Stepwise mutation of a minibinder against ribose 5-phosphate isomerase B

The target was ribose 5-phosphate isomerase B from an Armatimonadota bacterium.

Target sequence: MRVAFGCDHAGVVLREPIAQALAELQVEVEDFGTFEGAPVDYCLYAEPVARAVASGEAELGILACGTGVGMAIAANKVPGAYAAHASDPYTARMAREHNGANILALGGRVVGAGLAQDIVRAFVTAQPSTDERHARRRRQFRELERRALQGGR

Starting binder sequence: DRELERAARRVLRLIERLGLPLSVEYVPENRVYLVIDERGNYKPVGDRSRRSFESAVKWVRRYDERARAQ

Backbone model:
Amino acid sequence: MRVAFGCDHAGVVLREPIAQALAELQVEVEDFGTFEGAPVDYCLYAEPVARAVASGEAELGILACGTGVGMAIAANKVPGAYAAHASDPYTARMAREHNGANILALGGRVVGAGLAQDIVRAFVTAQPSTDERHARRRRQFRELERRALQGGR
Amino acid sequence: DRELERAARRVLRLIERLGLPLSVEYVPENRVYLVIDERGNYKPVGDRSRRSFESAVKWVRRYDERARAQ
């Protein structure tokens, strides 16, 4: 399994805890940056991660900024990316299992290292539900996306 | 950001040596370089750290590996 990671300056604090959790899960990581604490615009890191996930270069993505909210919004502008913001392991797990999220977004100003690791483990180890009820809802996401790309109202 | 520019130029030389259809573009607003493929996928060379440079090199070499597998 390959995971794409990206963060802005406010999310850098979570890099090492997340990297440790992913290493323990034997997950291969493509790290898009940023690596230092100088201010950067989070869209610059959300987009390439979202593109890597949407193209299948990475199976999942993890994005960190101050709250995680901006990363989720930005990633969701990329067709085929379905980002979920989570600040707890239950939400992260359900995002995978029921909603088919392929990108997790979390906040370096919101969660500490231990909680971030719990959230990441829950997201990465979750198995997407094969239940037709959830599969149908995932198809509805794609339909909404398709209509938007065609300029539909 | 002479160090960042040097890193980006080293990545560009690698791209040229490997003959890959990748470009390197500067983004003034963010003061970073991007390595970009023909489909718009990109990898930031986002800071002067060795990790940023190594990450960009790894991305370019993976691109080359995949291109050869085609």
């Amino acid at each position: 399994m390959r995971v794409a990671f990206g963060c802005d300056h406010a999310g850098v604090v979570l890099r090492e805890p997340i990297a440790q959790a992913l290493a323990e899960l034997q997950v291969e990581v493509e790290d898009f940056g940023t690596f230092e604490g100088a201010p950067v615009d989070y869209c610059l890191y959300a987009e390439p991660v979202a593109r890597a996930v949407a193209s299948g270069e990475a199976e999942l993505g993890i994005l960190a900024c101050g709250t995680g909210v901006g990363m989720a919004i930005a990633a969701n502008k990329v067709p085929g990316a379905y980002a979920a913001h989570a600040s707890d392991p239950y939400t992260a797990r359900m995002a995978r299992e029921h909603n088919g999220a392929n990108i997790l977004a979390l906040g370096g100003r919101v969660v500490g290292a231990g909680l971030a690791q719990d959230i990441v483990r829950a997201f990465v180890t979750a198995q997407p539900s094969t239940d037709e009820r959830h599969a149908r809802r995932r198809r509805q996401f794609r339909e909404l996306e398709r209509r938007a790309l065609q300029g539909g109202r | 950001d002479r160090e960042l520019e040097r890193a980006a130029r080293r990545v560009l030389r690698l791209i040229e040596r490997l003959g890959l259809p990748l470009s390197v573009e500067y983004v003034p607003e963010n003061r970073v370089y991007l390595v970009i493929d023909e489909r718009g996928n990109y990898k930031p060379v986002g800071d002067r750290s060795r990790r940023s440079f190594e990450s960009a090199v790894k991305w370019v070499r993976r691109y080359d590996e995949r291109a050869r597998a085609q």

All structures and binding outcomes were predicted from models of the interface, not measured.

1. The first step combined K43Q, D47Q and S52R. Binder Lys43 had formed a salt bridge with target Glu30, hydrogen-bonded to the Asp31 backbone and touched Phe32. Binder Asp47 had bonded to the target backbone at Phe35 and Glu36, while binder Ser52 lay against Phe35. What followed for predicted binding was severe impairment. The variant could not be placed reliably, perhaps because polar anchors were disturbed, although no single mutation could be blamed.

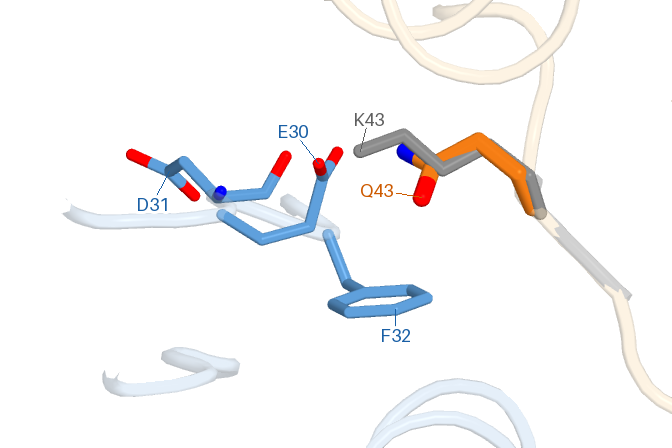
K43Q overlaid on the parent pose near target Glu30, Asp31 and Phe32, with the old side chain gray, the new one orange and target residues blue. Throughout, dashed lines are the polar contacts of just the one model drawn; the text goes by what most predictions agree on, which may be fewer bonds.

2. Y42L and S55M replaced binder Tyr42, which touched target Leu44, Glu47 and Pro48 and hydrogen-bonded to Glu47, and binder Ser55, which bonded to the target Asp31 backbone and touched Phe35. Predicted affinity fell sharply. No dependable pose emerged, so the effects of losing either hydroxyl could not be separated.

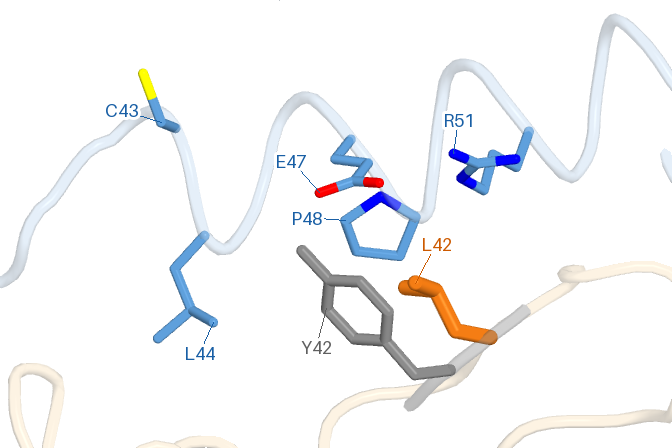
Y42L beside target Leu44, Glu47 and Pro48.

3. S55K alone altered the binder serine that bonded to the backbone of target Asp31. In brief, the prediction was far worse. Lysine still lay against target Phe35 but lost the hydrogen bond, and a new bond from binder Tyr42 to the target Leu44 backbone did not compensate. The site probably suited a small hydroxyl group able to approach the main chain closely.

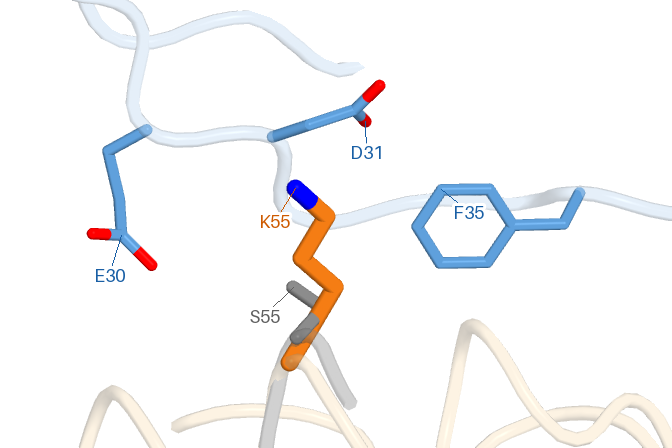
S55K with target Glu30, Asp31 and Phe35.

4. P44A and S49T changed a binder strand residue resting on target Tyr45 and Pro48, and a loop residue against target Glu36. For this variant, modelled binding strength shrank greatly. Binder Thr49 kept the serine's contact, whereas Ala44 retained only target Tyr45. Reduced nonpolar coverage was a plausible cause, though the threonine could also have contributed.

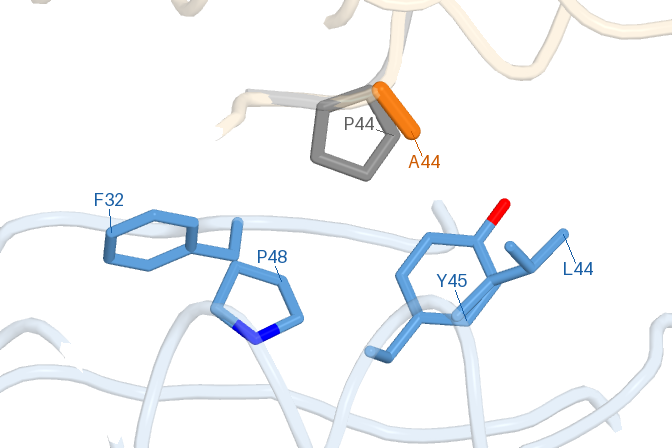
P44A among target Phe32, Leu44, Tyr45 and Pro48.

5. R51E, R62K and R66K all lay in the binder's second helix. Arg51 had touched target Phe35 near the like-charged Arg15; binder Arg62 and Arg66 had formed salt bridges with target Glu57, the former also touching target Arg2. The complex was predicted to form less readily. Binder Glu51 still touched the target ring and Lys66 kept its bridge, but Lys62 had none, and binder Pro44 left target Pro48. These losses may have outweighed any relief of repulsion.

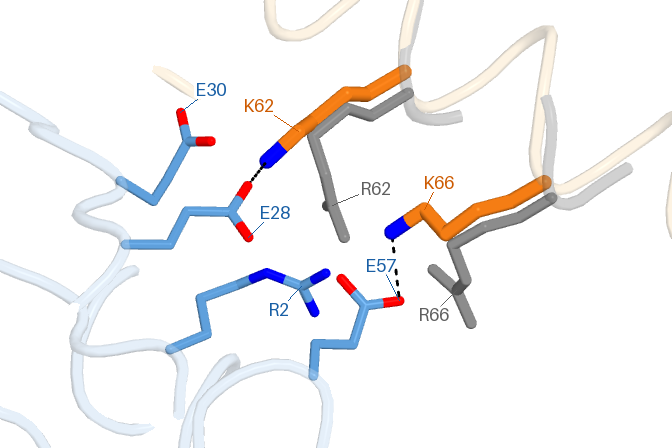
R62K and R66K near target Arg2, Glu28, Glu30 and Glu57.

6. The binder was changed by R39E and S49H, both in loops. Its Arg39 had made a backbone hydrogen bond with target Arg51, and its Ser49 had touched target Glu36. The computed consequence was impaired binding. Both contacts survived and the histidine also reached target Phe35, but binder Pro44 again lost target Pro48. These modest changes did not clearly explain the decline.

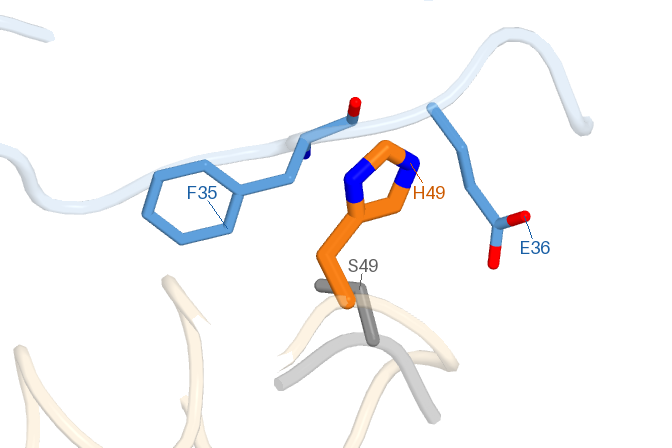
S49H beside target Phe35 and Glu36.

7. Through S52Q and R66N, the second helix was modified where Ser52 met target Phe35 and where binder Arg66 paired with target Glu57. Expected affinity fell steeply. The glutamine added a bond to the target Phe32 backbone, but the asparagine made no lasting contact. Binder Arg62 switched from target Glu57 to Glu28, and binder Pro44 and Asp47 lost contacts, suggesting that the larger residue at position 52 might have displaced its neighbours.

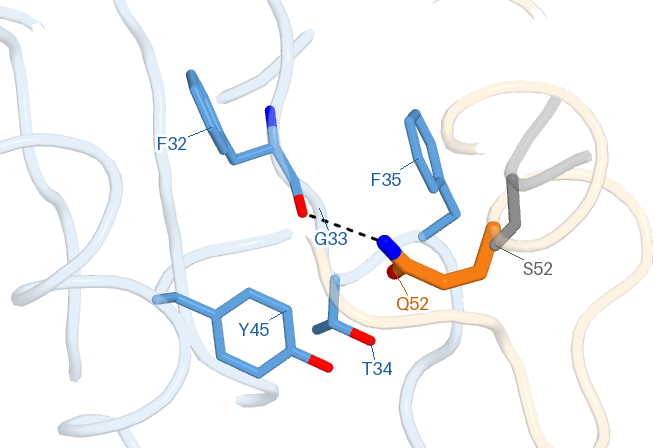
S52Q near target Phe32, Thr34, Phe35 and Tyr45.

8. L34Y, R39L and S55A were introduced together. Binder Leu34 had only grazed target Leu44, while binder Arg39 and Ser55 had hydrogen-bonded to target Arg51 and Asp31, respectively. The predicted result was, put simply, much worse, and the binder's placement was uncertain. Loss of the serine hydroxyl was a reasonable suspect given step 3, but it was not isolated here.

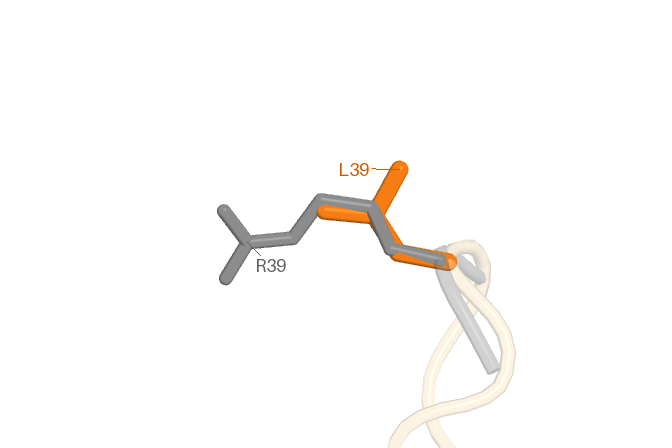
R39L overlaid on the parent pose, with no target residue close enough to be drawn.

9. N30F replaced a binder loop asparagine that hydrogen-bonded to target Asp41 and lay against Leu44. The strength of predicted binding shrank markedly, and the model gave no trustworthy arrangement of the chains. A phenyl ring cannot donate the amide's hydrogen bond, and its bulk was probably hard to accommodate beside a carboxylate.

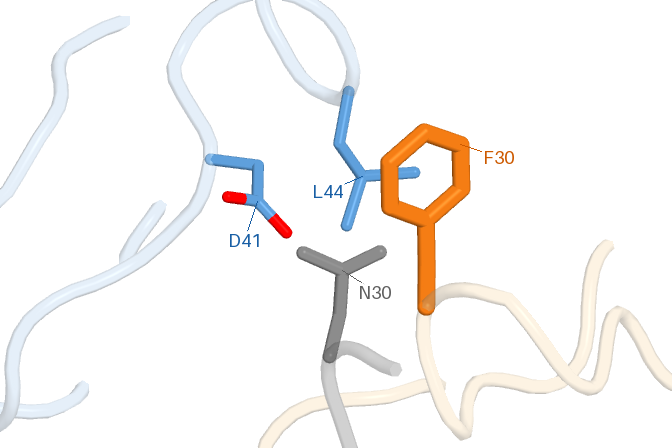
N30F with target Asp41 and Leu44.

10. I36Y, Y42L and S49D altered binder Ile36, which had no lasting target contact, Tyr42, which sat on the target helix bearing Leu44, Glu47 and Pro48, and binder Ser49, beside target Glu36. The complex was expected to form more readily, and this variant replaced the starting design as the parent sequence. Binder Leu42 retained target Glu47 and Pro48, while binder Tyr36 made no steady contact and Asp49 only marginal ones. Binder Arg48 newly engaged target Glu36, although binder Lys43 lost its salt bridge. A rearranged loop may have helped, but no mutation could be credited alone.

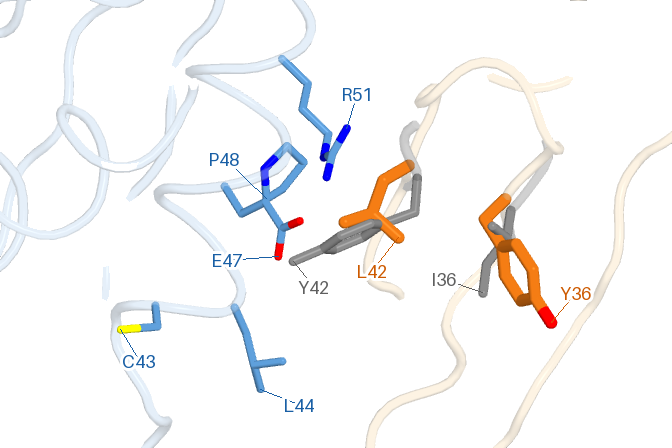
Y42L and I36Y, with target Leu44, Glu47, Pro48 and Arg51.

11. The reversion L42Y was paired with K43Q. Binder Leu42 had rested on target Glu47 and Pro48, and binder Lys43 had touched target Phe32 and bonded to the Asp31 backbone. What followed was a predicted impairment of binding. Tyrosine recovered its original contacts and glutamine bonded to the target Phe32 backbone, but binder Asp47 and Arg48 lost backbone bonds with target Glu36. This supported the inference that the loop mattered.

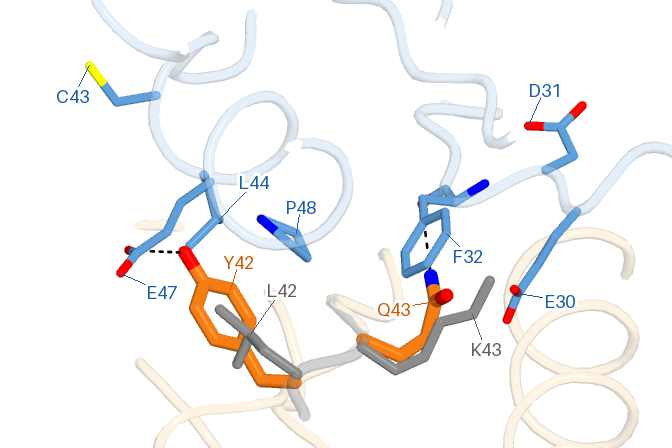
L42Y and K43Q near target Asp31, Phe32, Leu44, Glu47 and Pro48.

12. N41H modified a binder loop position with no persistent target contact. Modelled affinity fell substantially. The histidine merely brushed target Ser55 and Glu57. Elsewhere, binder Arg48 lost its packing and salt bridge with target Glu36, which may have cost more than the polar contacts gained by binder Lys43 and Asp47 returned.

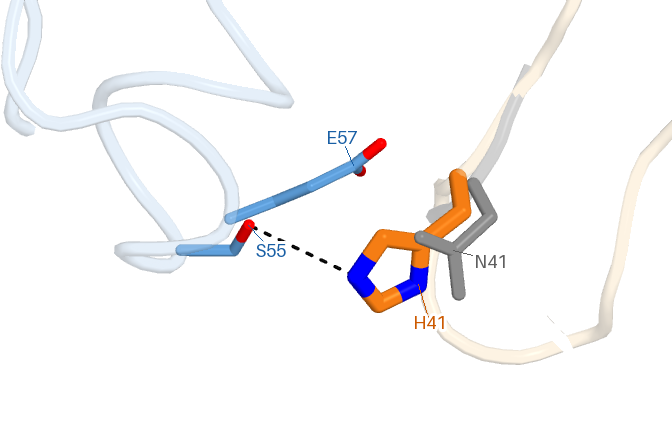
N41H near target Ser55 and Glu57.

13. N41H was next combined with P44I, at the binder proline that rested on target Tyr45 and Pro48. In a word, the prediction was better, and the variant became the parent sequence. The pose shifted: the isoleucine lay against target Phe32 and the histidine against target Arg51. Binder Leu42 reached target Leu44 and binder Arg31 paired with target Glu36, while binder Asn30 lost its contacts. Since N41H alone had been unfavourable, the larger hydrophobic residue at position 44 probably enabled the gain, perhaps by giving the histidine a new partner.

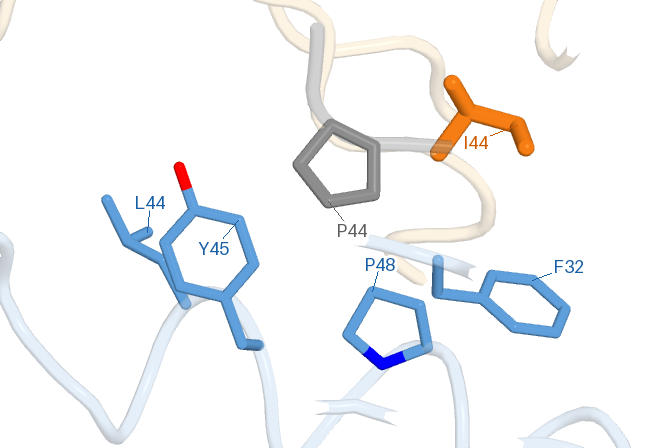
P44I among target Phe32, Leu44, Tyr45 and Pro48.

14. R31D, D47Y and R62I each replaced a charged binder residue. Arg31 and Arg62 had formed salt bridges with target Glu36 and Glu30, respectively, and binder Asp47 had bonded to the target Phe35 backbone. Computed binding strength shrank drastically, with no credible pose. Charge reversal near an acidic loop and added bulk at position 47 were both possible causes.

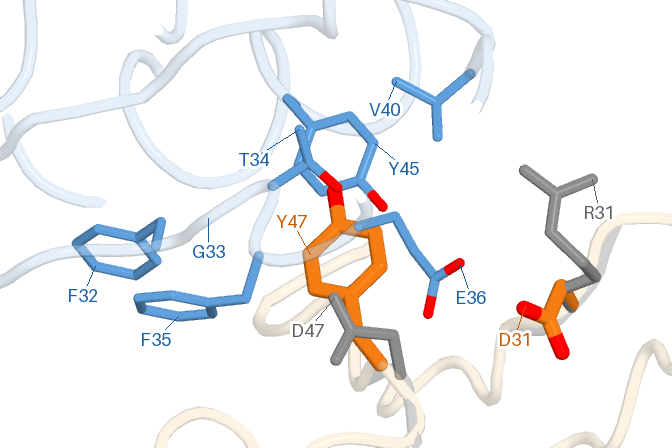
D47Y and R31D overlaid on the parent pose near target Thr34, Phe35, Glu36 and Val40.

15. K43W replaced a binder lysine that by now only skimmed target Phe32, Pro48, Arg51 and Ser55. The complex was predicted to form far less readily. Tryptophan settled against target Glu30 and Phe32, but binder His41 and Leu42 lost their packing with target Arg51 and Leu44, respectively. The indole appeared to win its contacts at the expense of its neighbours' hold on the target helix.

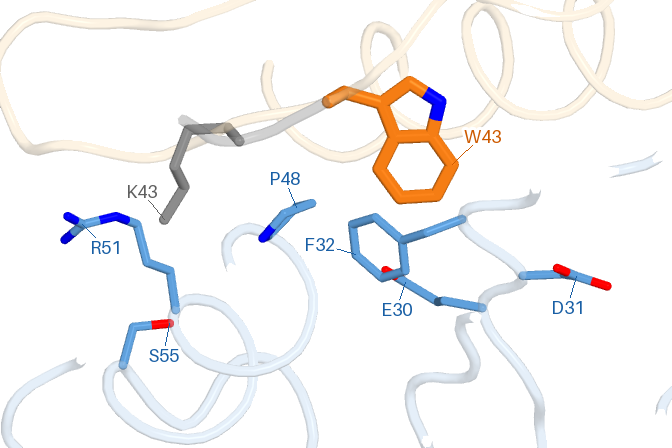
K43W with target Glu30, Phe32, Pro48 and Arg51.

16. The binder was changed by S52T and W59R, where the serine had touched target Phe35 and the tryptophan had hydrogen-bonded to target Glu57. Weaker binding followed in the model. The arginine lay against target Glu30 and Phe32, but the threonine scarcely reached Phe35. Binder Ile44 also left target Phe32, and binder Asp47 lost its bond to the target Phe35 backbone, suggesting a looser fit along this aromatic loop.

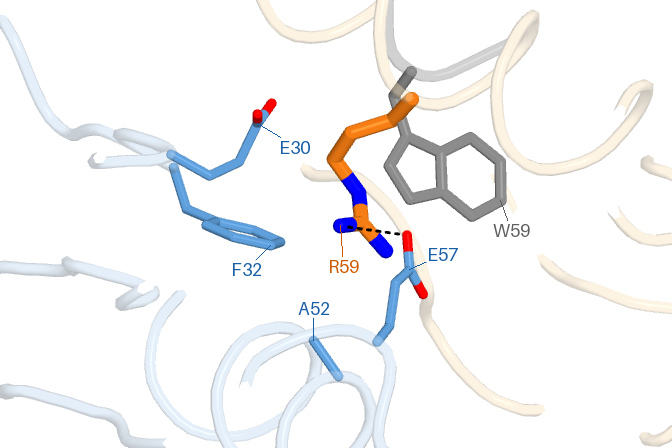
W59R near target Glu30, Phe32, Ala52 and Glu57.

17. Through V27D, the binder's first strand was modified at a valine lacking any steady target contact. Predicted affinity rose, and the mutation was carried into the parent sequence. The aspartate only grazed target Leu44, but binder Asn30 now bonded to both the side chain and backbone of target Asp41, while binder Arg31 lost its salt bridge. The benefit was probably indirect, arising from a better-positioned Asn30 loop.

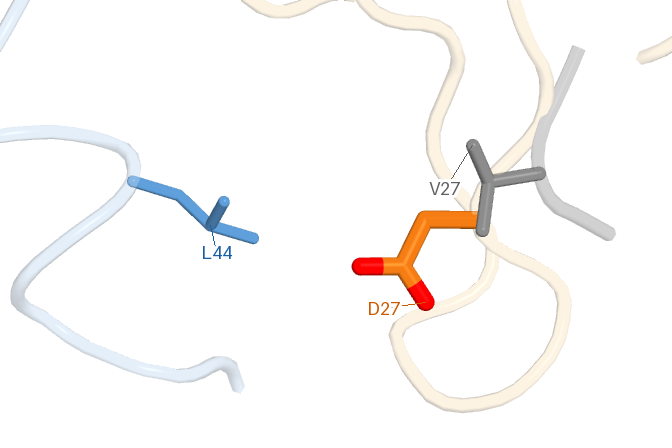
V27D beside target Leu44.

18. R66N alone replaced the binder arginine that lay against target Glu57 and formed a salt bridge with it. In a word, the prediction was neutral, and the parent sequence was retained. The asparagine made no lasting contact, so this bridge seemed dispensable. That pointed toward S52Q as the problem in step 7, although the parent sequence had since changed.

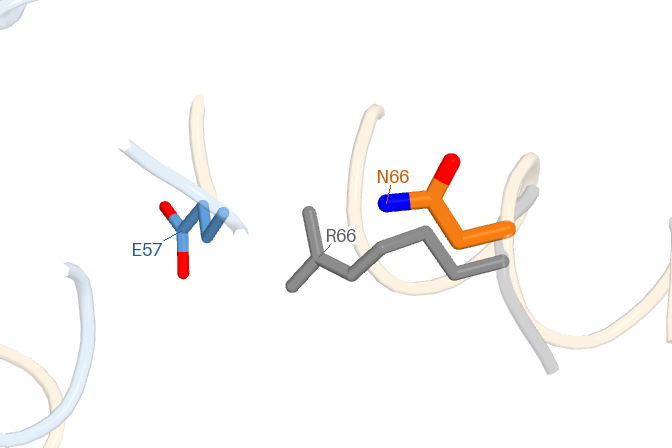
R66N with target Glu57.

19. D47I, R62D and R66H replaced binder Asp47, which hydrogen-bonded to target Thr34 and the backbone of Phe35 and Glu36, and the binder arginines paired with target Glu30 and Glu57. For this variant, predicted binding strength shrank greatly. The isoleucine kept only packing against target Glu36, and neither helix position stayed in steady contact. Given step 18, the losses at positions 47 and 62 were the likelier causes.

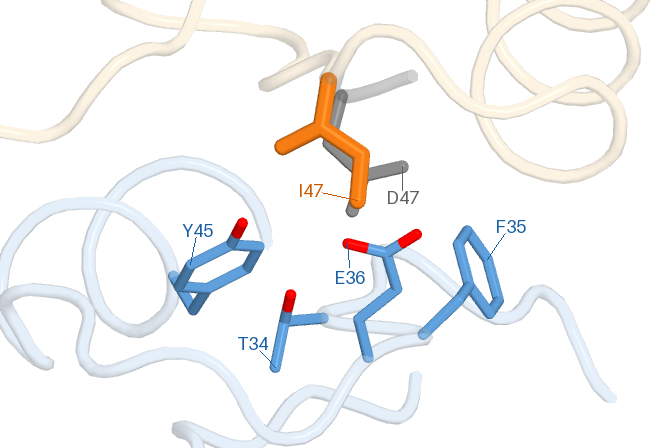
D47I near target Thr34, Phe35, Glu36 and Tyr45.

The best design overall came from step 17 and carried V27D, I36Y, N41H, Y42L, P44I and S49D. It was predicted to bind far better than the starting design, and its interface was modelled with confidence.

Final binder sequence: DRELERAARRVLRLIERLGLPLSVEYDPENRVYLVYDERGHLKIVGDRDRRSFESAVKWVRRYDERARAQ

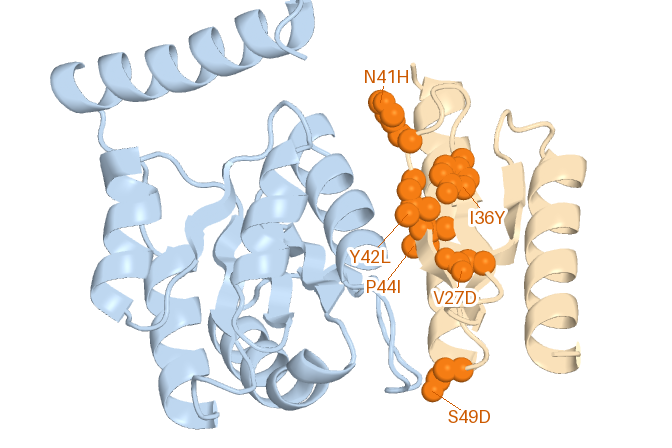
The whole final complex, with the target pale blue, the binder pale orange and side chains that differ from the start as orange spheres.

Taken together, the predictions favoured a binder that held both the target helix from Leu44 to Arg51 and the target loop from Phe32 to Glu36. On the helix, they favoured aliphatic side chains at binder positions 42 and 45, with histidine at 41 only when accompanied by isoleucine at 44. That isoleucine and binder Trp59 supplied hydrophobic cover for target Phe32.

Around this packing, the predictions favoured short polar binder residues: Asn30 against target Asp41, apparently aided by binder Asp27, and binder Ser55 against the target Asp31 backbone. Binder Ser52 beside target Phe35 and binder Asp47 along the same loop also appeared useful, though they were only mutated in combinations. Binder Arg48 and Arg62 complemented target Glu36 and Glu30, whereas the salt bridge from position 66 seemed optional. The models disfavoured aromatic bulk at binder positions 30 and 43, replacement of Ser55 and, less certainly, enlargement of Ser52 or loss of Asp47. They did not reward a new contact when it came with the loss of well-placed neighbouring ones.